Engineer: A phenylalanine near the end of the chain stands out at this site, its ring set among leucines and an isoleucine on a helical surface. The target is replication factor A protein 3 from Lipomycetaceae, and the binder is an 86-residue minibinder.

Target: MPADSTPRVNATHLHIYPNQTVRLVGKVMEINGDVAVLDAKGTVRVFVPSDNTMAIGHAFEVTGKVQPDLTIRMLDGTDFGTGLNMDNANTLADLVQRFPDIFFSK

Starting binder: MKLSEEEREELEEALALLKKIAVDIAKNPEDYDDEVIRELLRELRRAARKMVSKGIESSLIKIFLEDGHKDSVREVIRKLKELEKQ

Computed backbone of the complex, before any changes:
């Protein structure tokens, strides 16, 4: 399934997508065992596999399933490094949510 | 499809933000072949193609459709910066 059919979200959109796979770009703030805490216009707890490559201070794009408690179970992650302006990533998510037919459809 | 001027500006901003994210990730010219950046540019191009299919046009769409993922990210960023100065 193409990645562009998967909604881009920040923390404020998680409630829209229960039990669905989303893409979230967040800055890694903490890593506590199998839980990473990301900031994406709000705090998001992400359950990560043991072989994850997250690093504190990096922005990561997480593809994962939204859980009922609005945590994310990570399926895939991509390191966006330390140079990303998080305001841009969070604003992108806000804007694309207004145009799903353009950004999330096949 | 008819959009308000505000909606058109929001769509153009979203495309520009996809590009800005790619620029922020690509710290050096050597990084422009990175699959992460290529995937962001593919997403941007697909959105631009979808806008055309709905009858939505802008100068940003023309840049993204002409350059595609085959052009160097540096060339695409240079053209975008030229448009911002107009």
């Amino acid at each position: 399934m193409p990645a562009d059919s998967t909604p881009r979200v920040n923390a404020t959109h998680l409630h829209i997508y229960p039990n669905q796979t989303v893409r979230l770009v967040g800055k890694v703030m903490e890593i506590n065992g199998d839980v990473a805490v990301l900031d994406a216009k709000g705090t998001v707890r992400v359950f990560v596999p043991s072989d994850n490559t997250m690093a504190i201070g990096h922005a990561f794009e997480v593809t994962g399933k939204v859980q009922p408690d609005l945590t994310i179970r990570m399926l895939d992650g991509t390191d966006f490094g330390t140079g990303l302006n998080m305001d841009n990533a969070n604003t992108l998510a806000d804007l694309v949510q207004r145009f799903p037919d353009i950004f999330f459809s096949k | 499809m008819k959009l308000s001027e505000e909606e058109r500006e929001e769509l153009e901003e979203a495309l520009a933000l996809l590009k800005k994210i790619a620029v922020d990730i690509a710290k050096n010219p050597e990084d422009y072949d990175d699959e992460v950046i290529r995937e962001l540019l593919r997403e941007l191009r697909r959105a631009a193609r979808k806008m055309v299919s709905k009858g939505i046009e802008s100068s940003l769409i023309k840049i993204f459709l002409e350059d595609g993922h085959k052009d160097s990210v540096r060339e695409v960023i240079r053209k975008l910066k030229e448009l911002e100065k107009q």

How do they meet?

Analyst: That ring is the target's Phe103. The binder's first helix runs past it and along target Phe99, Leu95 and Leu92, while its second helix faces Ile102, Arg8 and Arg23. Every structure and binding effect here is computed, and none is measured. Each step is compared with the incumbent, the best design so far.

Engineer: What does Leu11→His/Leu17→Tyr do to the binder?

Analyst: It is expected to hurt badly. In the first helix, Leu11 nestles against target Phe99, Ile102 and Phe103, and Leu17 against Asn88, Thr91 and Leu92. The variant cannot be placed reliably, so its contacts are unknown. Polar histidine may suit that greasy patch poorly, though tyrosine's bulk could also matter.

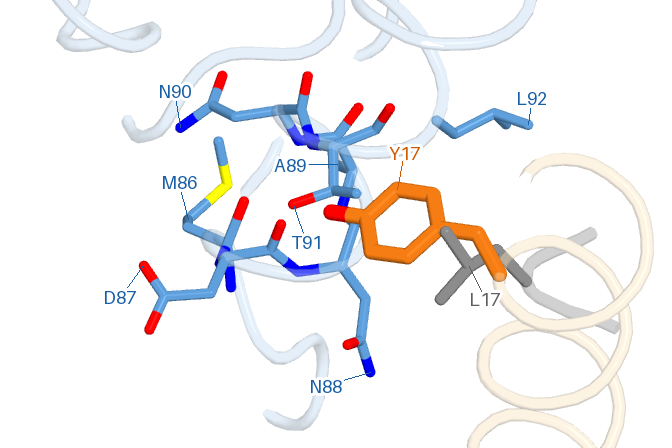
Leu17→Tyr near target Asn88, Thr91 and Leu92, with the old side chain gray, the new one orange and target residues blue. Throughout, dashed lines are the polar contacts of just the one model drawn; the text goes by what most predictions agree on, which may be fewer bonds.

Engineer: And Lys27→Arg/Ala47→Leu?

Analyst: Predicted affinity is far lower, and the binding geometry becomes uncertain. Lys27 only grazes target Gly83, but Ala47, in the second helix, sits against Phe103. Leucine may need more room than that ring leaves, although the changes are not separated.

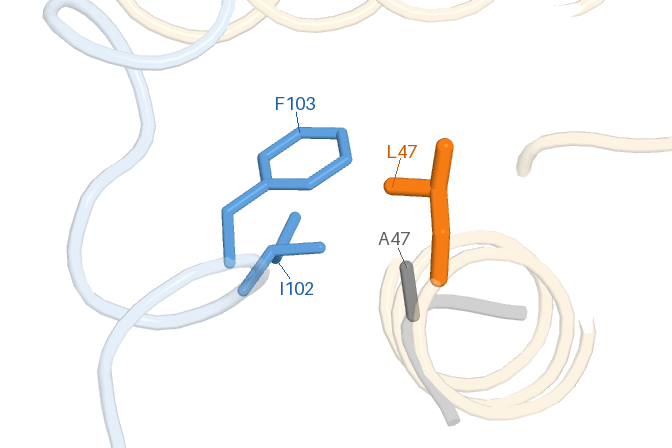
Ala47→Leu beside target Ile102 and Phe103.

Engineer: How does Glu7→Trp/Lys50→Met fare?

Analyst: It is a much poorer predicted binder, with no dependable placement. Glu7 lies against target Phe99, while Lys50 touches Ile102 and hydrogen-bonds to Ser105 and the Lys106 backbone. Methionine cannot donate those bonds, and tryptophan may crowd Phe99.

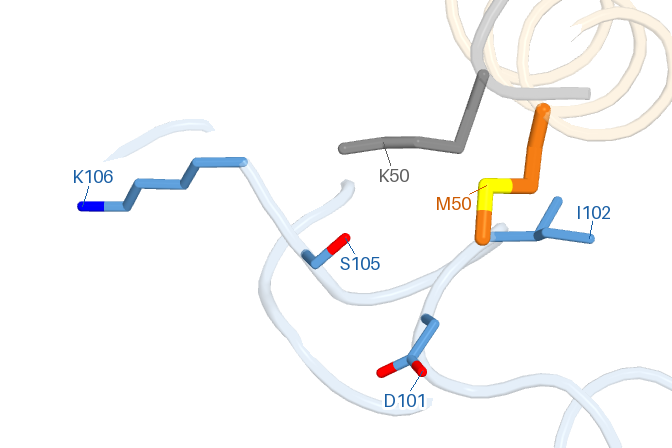
Lys50→Met with target Asp101, Ile102, Ser105 and Lys106.

Engineer: What about Glu6→Leu/Leu11→Val?

Analyst: That is predicted to destabilize the complex greatly. Position 6 makes no lasting contact with either side chain. Val11 still reaches target Ile102 but loses Phe99 and Phe103, which suggests it is too short to fill the patch.

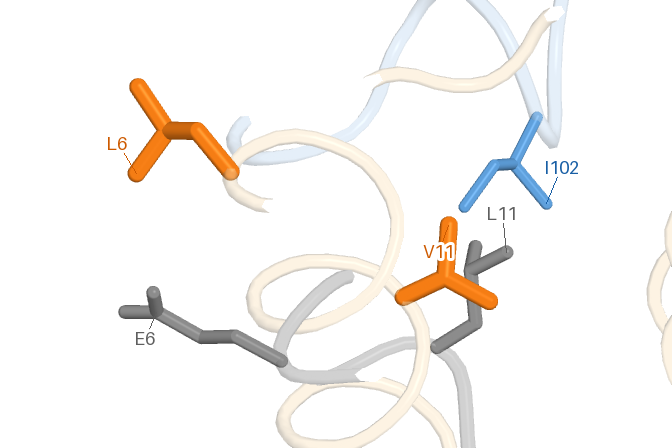
Glu6→Leu/Leu11→Val, with target Ile102.

Engineer: Suppose the pair is Leu11→Val/Leu15→Ile.

Analyst: It is far inferior by the score. Both leucines touch target Phe103, but neither replacement keeps any consistent contact. Farther along the helix, binder Asp24 loses its hydrogen bond to the target's Asn85 backbone. These β-branched side chains may seat the whole helix less well.

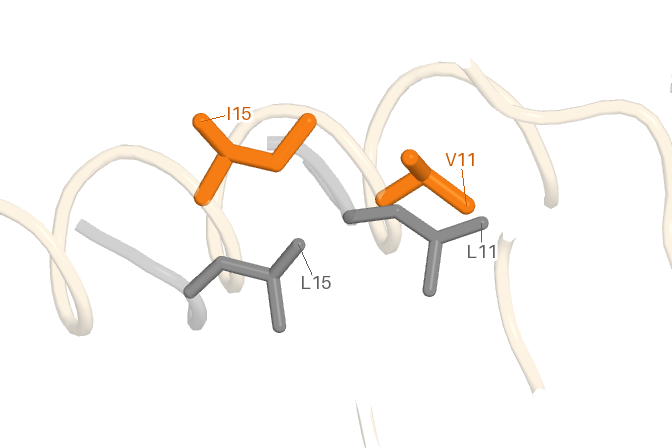
Close-up of Leu11→Val/Leu15→Ile, with no target residue drawn.

Engineer: What happens with Lys2→Ser/Glu43→Lys?

Analyst: Predicted affinity drops sharply, and no trustworthy arrangement emerges. Lys2 is in a loop outside the interface, whereas Glu43, in the second helix, forms salt bridges with target Arg8 and Arg23. A positive charge facing those arginines is the likelier cause.

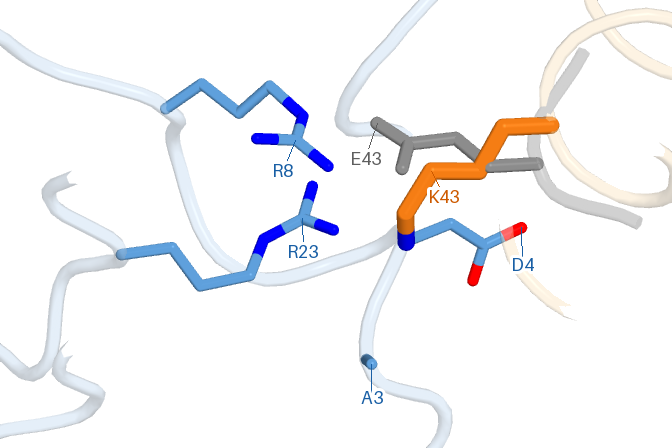
Glu43→Lys near target Asp4, Arg8 and Arg23.

Engineer: Where does Glu13→Gln/Leu18→Val land?

Analyst: It is expected to hurt a great deal. In the first helix, Glu13 rests against target Leu95 and Leu18 against Leu92. Glutamine keeps the shape without the charge, while valine shortens a hydrophobic side chain. Lost packing is plausible, but the variant's position is too uncertain to show it.

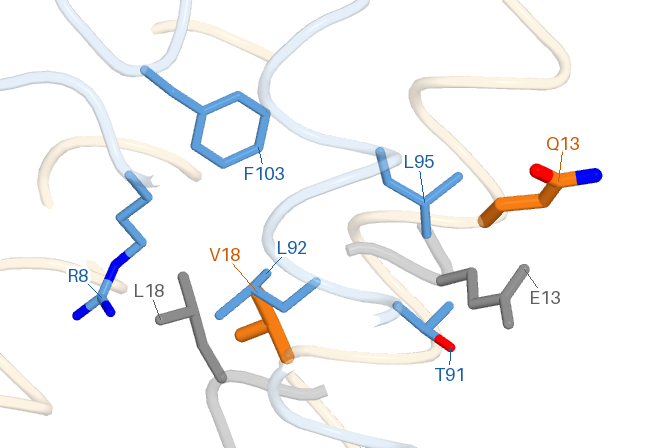
Glu13→Gln/Leu18→Val near target Thr91, Leu92, Leu95 and Phe103.

Engineer: And Asp24→Asn/Lys27→Tyr?

Analyst: This is a far poorer predicted binder, again without a reliable placement. Asp24 touches target Leu84 and hydrogen-bonds to the Asn85 backbone. Neutral asparagine may accept that bond less well, or tyrosine may crowd the loop at Gly83. The starting design remains the incumbent.

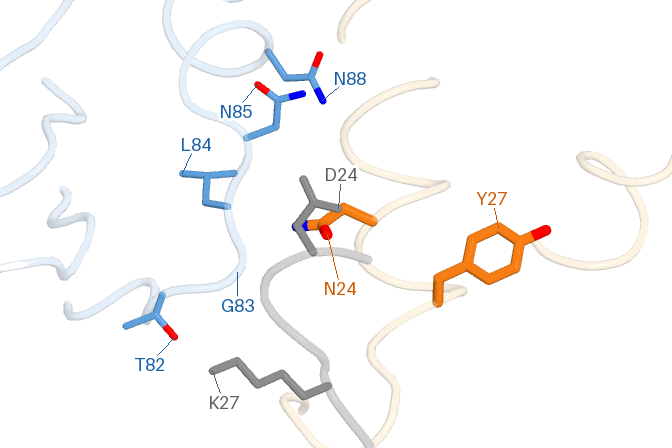
Asp24→Asn/Lys27→Tyr beside target Gly83, Leu84 and Asn85.

Engineer: What comes of Lys19→Ala/Ile21→Met?

Analyst: The pair is predicted to stabilize the complex and becomes the incumbent. Ile21, in the first helix, meets target Leu84, Asn88, Ala89 and Leu92. Met21 keeps Leu84 and Ala89 and trades the others for Phe80, perhaps because its flexible chain reaches farther. Binder Lys54 also gains a salt bridge with target Asp101. Position 19 stays out of contact, but alanine favors helices and may share the credit.

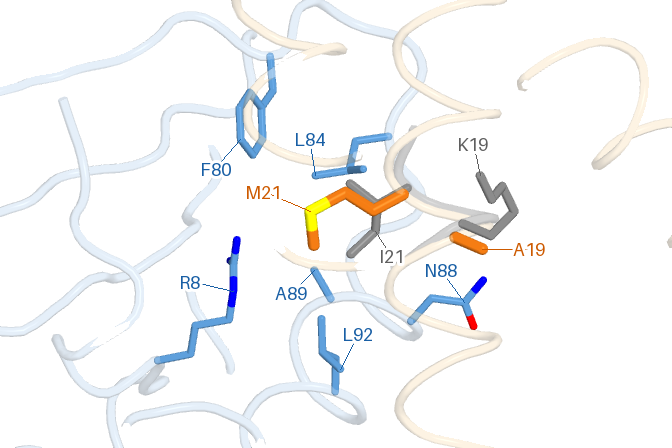
Lys19→Ala/Ile21→Met with target Phe80, Leu84, Ala89 and Leu92.

Engineer: On that background, what does Val36→Met/Lys54→Phe do?

Analyst: Predicted affinity is about the same, so the incumbent stays. In the second helix, Met36 touches target Thr78 and Phe80 just as valine does. Phe54 keeps the contact with Ile102 but gives up the Asp101 salt bridge. That bridge seems dispensable, unless added hydrophobic surface offsets its loss.

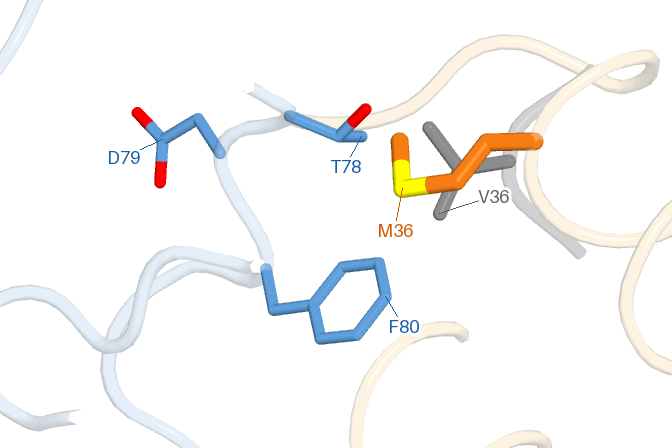
Val36→Met against target Thr78, Asp79 and Phe80.

Engineer: How about Pro29→Phe/Phe64→Met?

Analyst: It is a better predicted binder and takes over as incumbent. Pro29, in the loop after the first helix, has no regular partner on the target. Phe29 lies against the target strand at Asp79, Phe80 and Gly81, and binder Asn28 now touches Gly83. The ring plausibly extends the buried surface. Position 64, in the third helix, stays clear of the target, though an indirect contribution is possible.

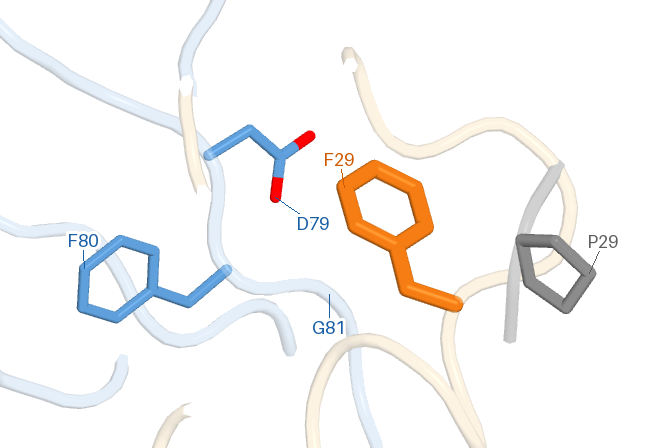
Pro29→Phe beside target Asp79, Phe80 and Gly81.

Engineer: From there, what about Asn28→Ser/Lys50→Arg?

Analyst: It is level by the score and is not kept. Ser28 replaces packing against target Gly83 with a hydrogen bond to its backbone. Lys50 bonds to target Ser105 and the Asp101 backbone, whereas Arg50 bonds to the backbones of Ile102, Ser105 and Lys106. Both touch Ile102, so either long, positive donor appears to suit this spot.

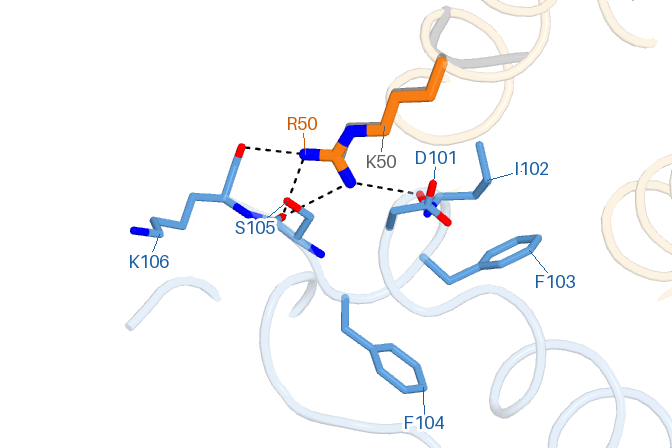
Lys50→Arg among target Asp101, Ile102, Ser105 and Lys106.

Engineer: What is the outlook for Leu15→Lys/Glu43→Asp?

Analyst: It is predicted to destabilize the complex severely, leaving no credible docking. Leu15 now only brushes target Phe103, but lysine brings a charge near that ring and may disturb the binder's own packing. Aspartate keeps the negative charge yet may fall short of target Arg8 and Arg23. Either could be responsible.

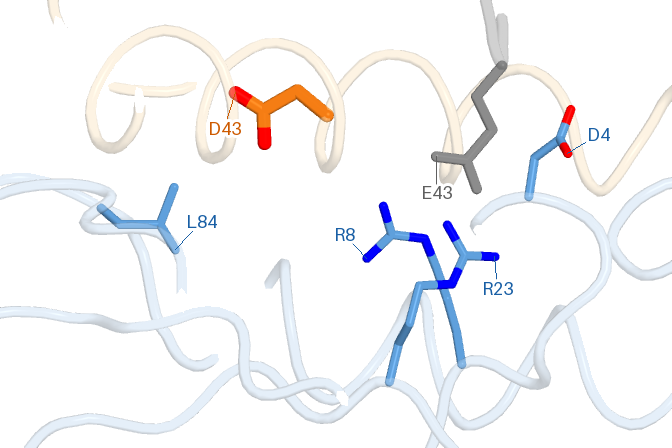
Glu43→Asp near target Asp4, Arg8 and Arg23.

Engineer: And Leu11→Ile/Glu43→Tyr?

Analyst: Predicted affinity is lower. Ile11 retains target Phe99, Ile102 and Phe103. Tyr43 gives up the arginine salt bridges, leaning instead against target Asp4 and Phe103 and bonding to the latter's backbone. Binder Leu40 gains contact with target Phe80, and binder Arg46 bonds to the Ser105 backbone. These additions apparently fail to repay the lost charge pairing, though isoleucine may cost something too.

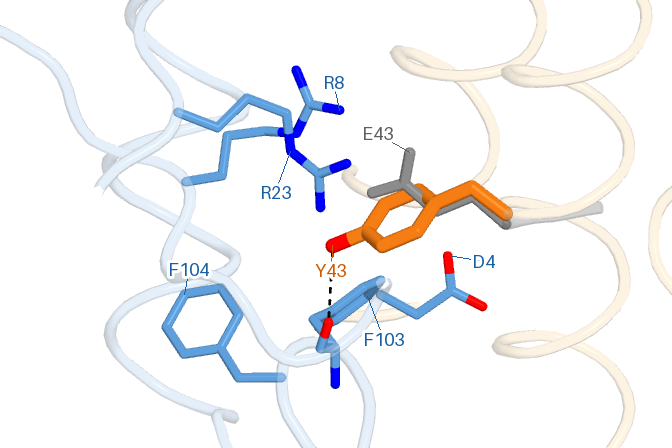
Glu43→Tyr among target Asp4, Arg8, Arg23 and Phe103.

Engineer: What does Asp24→Glu/Leu41→Phe bring?

Analyst: It is expected neither to help nor to hurt. Glu24 preserves the contact with target Leu84 and the bond to the Asn85 backbone, so the longer acid seems to fit. Position 41, in the second helix, stays off the interface. The incumbent holds.

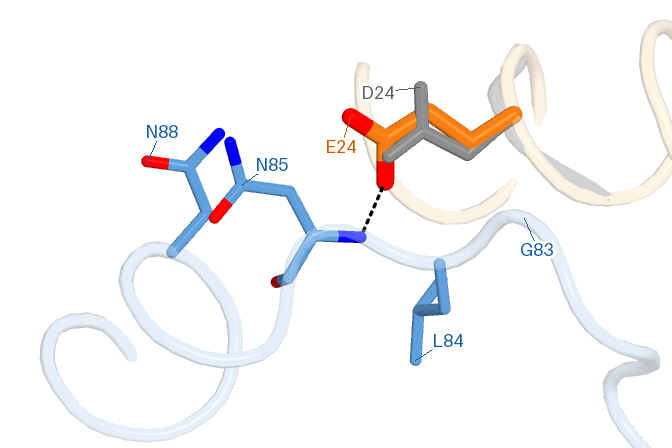
Asp24→Glu beside target Leu84 and Asn85.

Engineer: And the combination Asp24→Glu/Ile25→Val?

Analyst: It is a comparable predicted binder and is not adopted. Glu24 again keeps its partners, and Val25 still touches target Phe80. Binder Met21 shifts from target Leu84 and Ala89 to Leu92, binder Asn28 swaps Gly83 for a bond to the Phe80 backbone, and binder Leu40 reaches Phe80. This region seems able to repack at little cost.

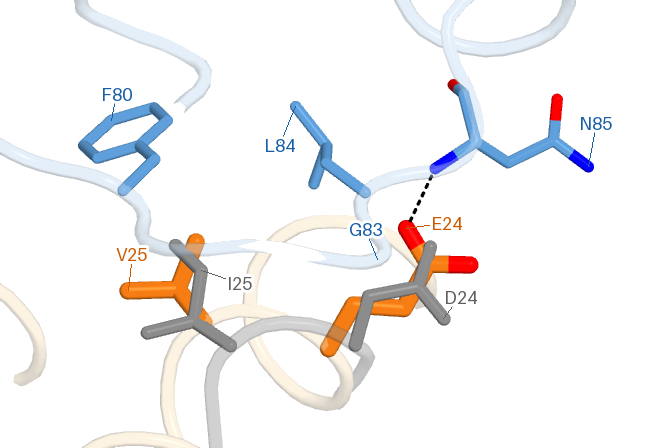
Asp24→Glu/Ile25→Val with target Phe80, Leu84 and Asn85.

Engineer: How does Glu10→Thr/Asp24→Glu compare?

Analyst: Predicted affinity is essentially unchanged, and so is the incumbent. Thr10, in the first helix, keeps target Leu95 and Phe99 but loses the salt bridge with Arg98. Binder Glu6 takes up that bridge, which may compensate. Glu24 holds its contacts and lies closer against target Asn85, while binder Met21 loses target Ala89.

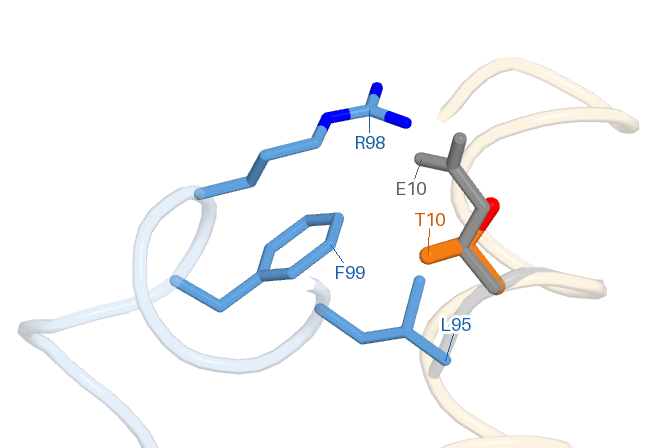
Glu10→Thr near target Leu95, Arg98 and Phe99.

Engineer: What about Glu10→Asp/Leu17→Phe?

Analyst: It is inferior by the score. Asp10 keeps target Leu95, Phe99 and the Arg98 bridge, now also resting against that arginine. Phe17 adds Leu95 to the leucine's partners, Asn88, Thr91 and Leu92. Binder Lys50 loses a hydrogen bond to target Ser105, but the local contacts do not explain the decline.

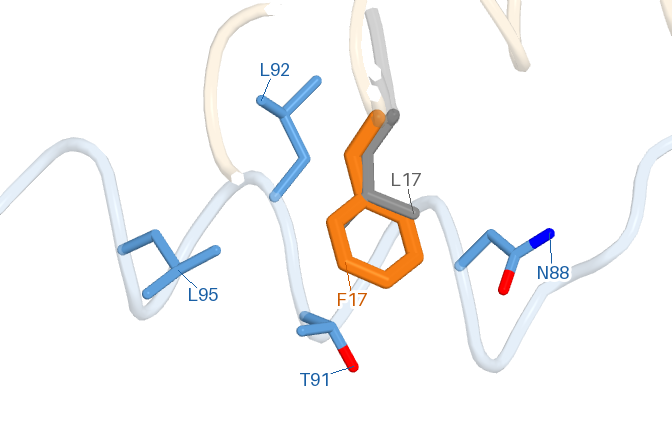
Leu17→Phe against target Asn88, Thr91, Leu92 and Leu95.

Engineer: Which design comes out best overall?

Analyst: The one carrying Lys19→Ala/Ile21→Met/Pro29→Phe/Phe64→Met. It is a far better predicted binder than the start, with a confidently modelled interface.

Final binder: MKLSEEEREELEEALALLAKMAVDIAKNFEDYDDEVIRELLRELRRAARKMVSKGIESSLIKIMLEDGHKDSVREVIRKLKELEKQ

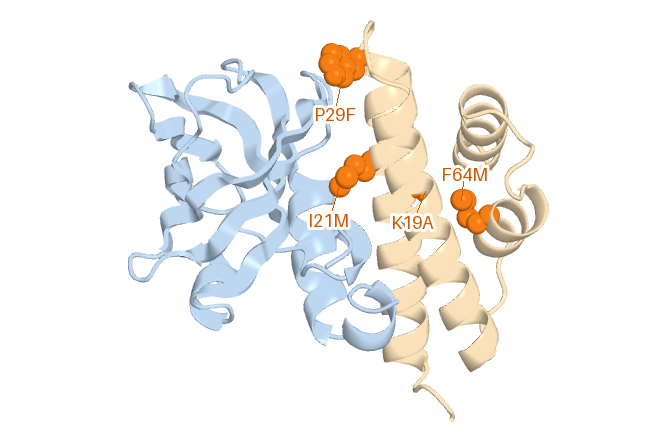
The final complex, with the target pale blue, the binder pale orange and side chains that differ from the start as orange spheres.

Engineer: So what does this target want from a binder?

Analyst: The predictions favor close hydrophobic cover from target Leu92 to Phe103, with leucines at binder positions 11, 15, 17 and 18 and small alanines at 14 and 47. Around target Phe80, they favor flexible Met21 and aromatic Phe29. The polar edges appear to prefer Glu43 facing target Arg8 and Arg23, either acid at binder position 24 for the Asn85 backbone, and lysine or arginine at position 50 near Ser105. Binder positions 25, 28, 36 and 54 look more tolerant.

Because the changes come in pairs, each individual preference is an inference. With that caution, the predictions argue against shortening binder Leu11 or Leu18, making Leu11 or Leu15 polar, putting rings at 17, enlarging Ala47, removing the donor at 50, or replacing Glu43.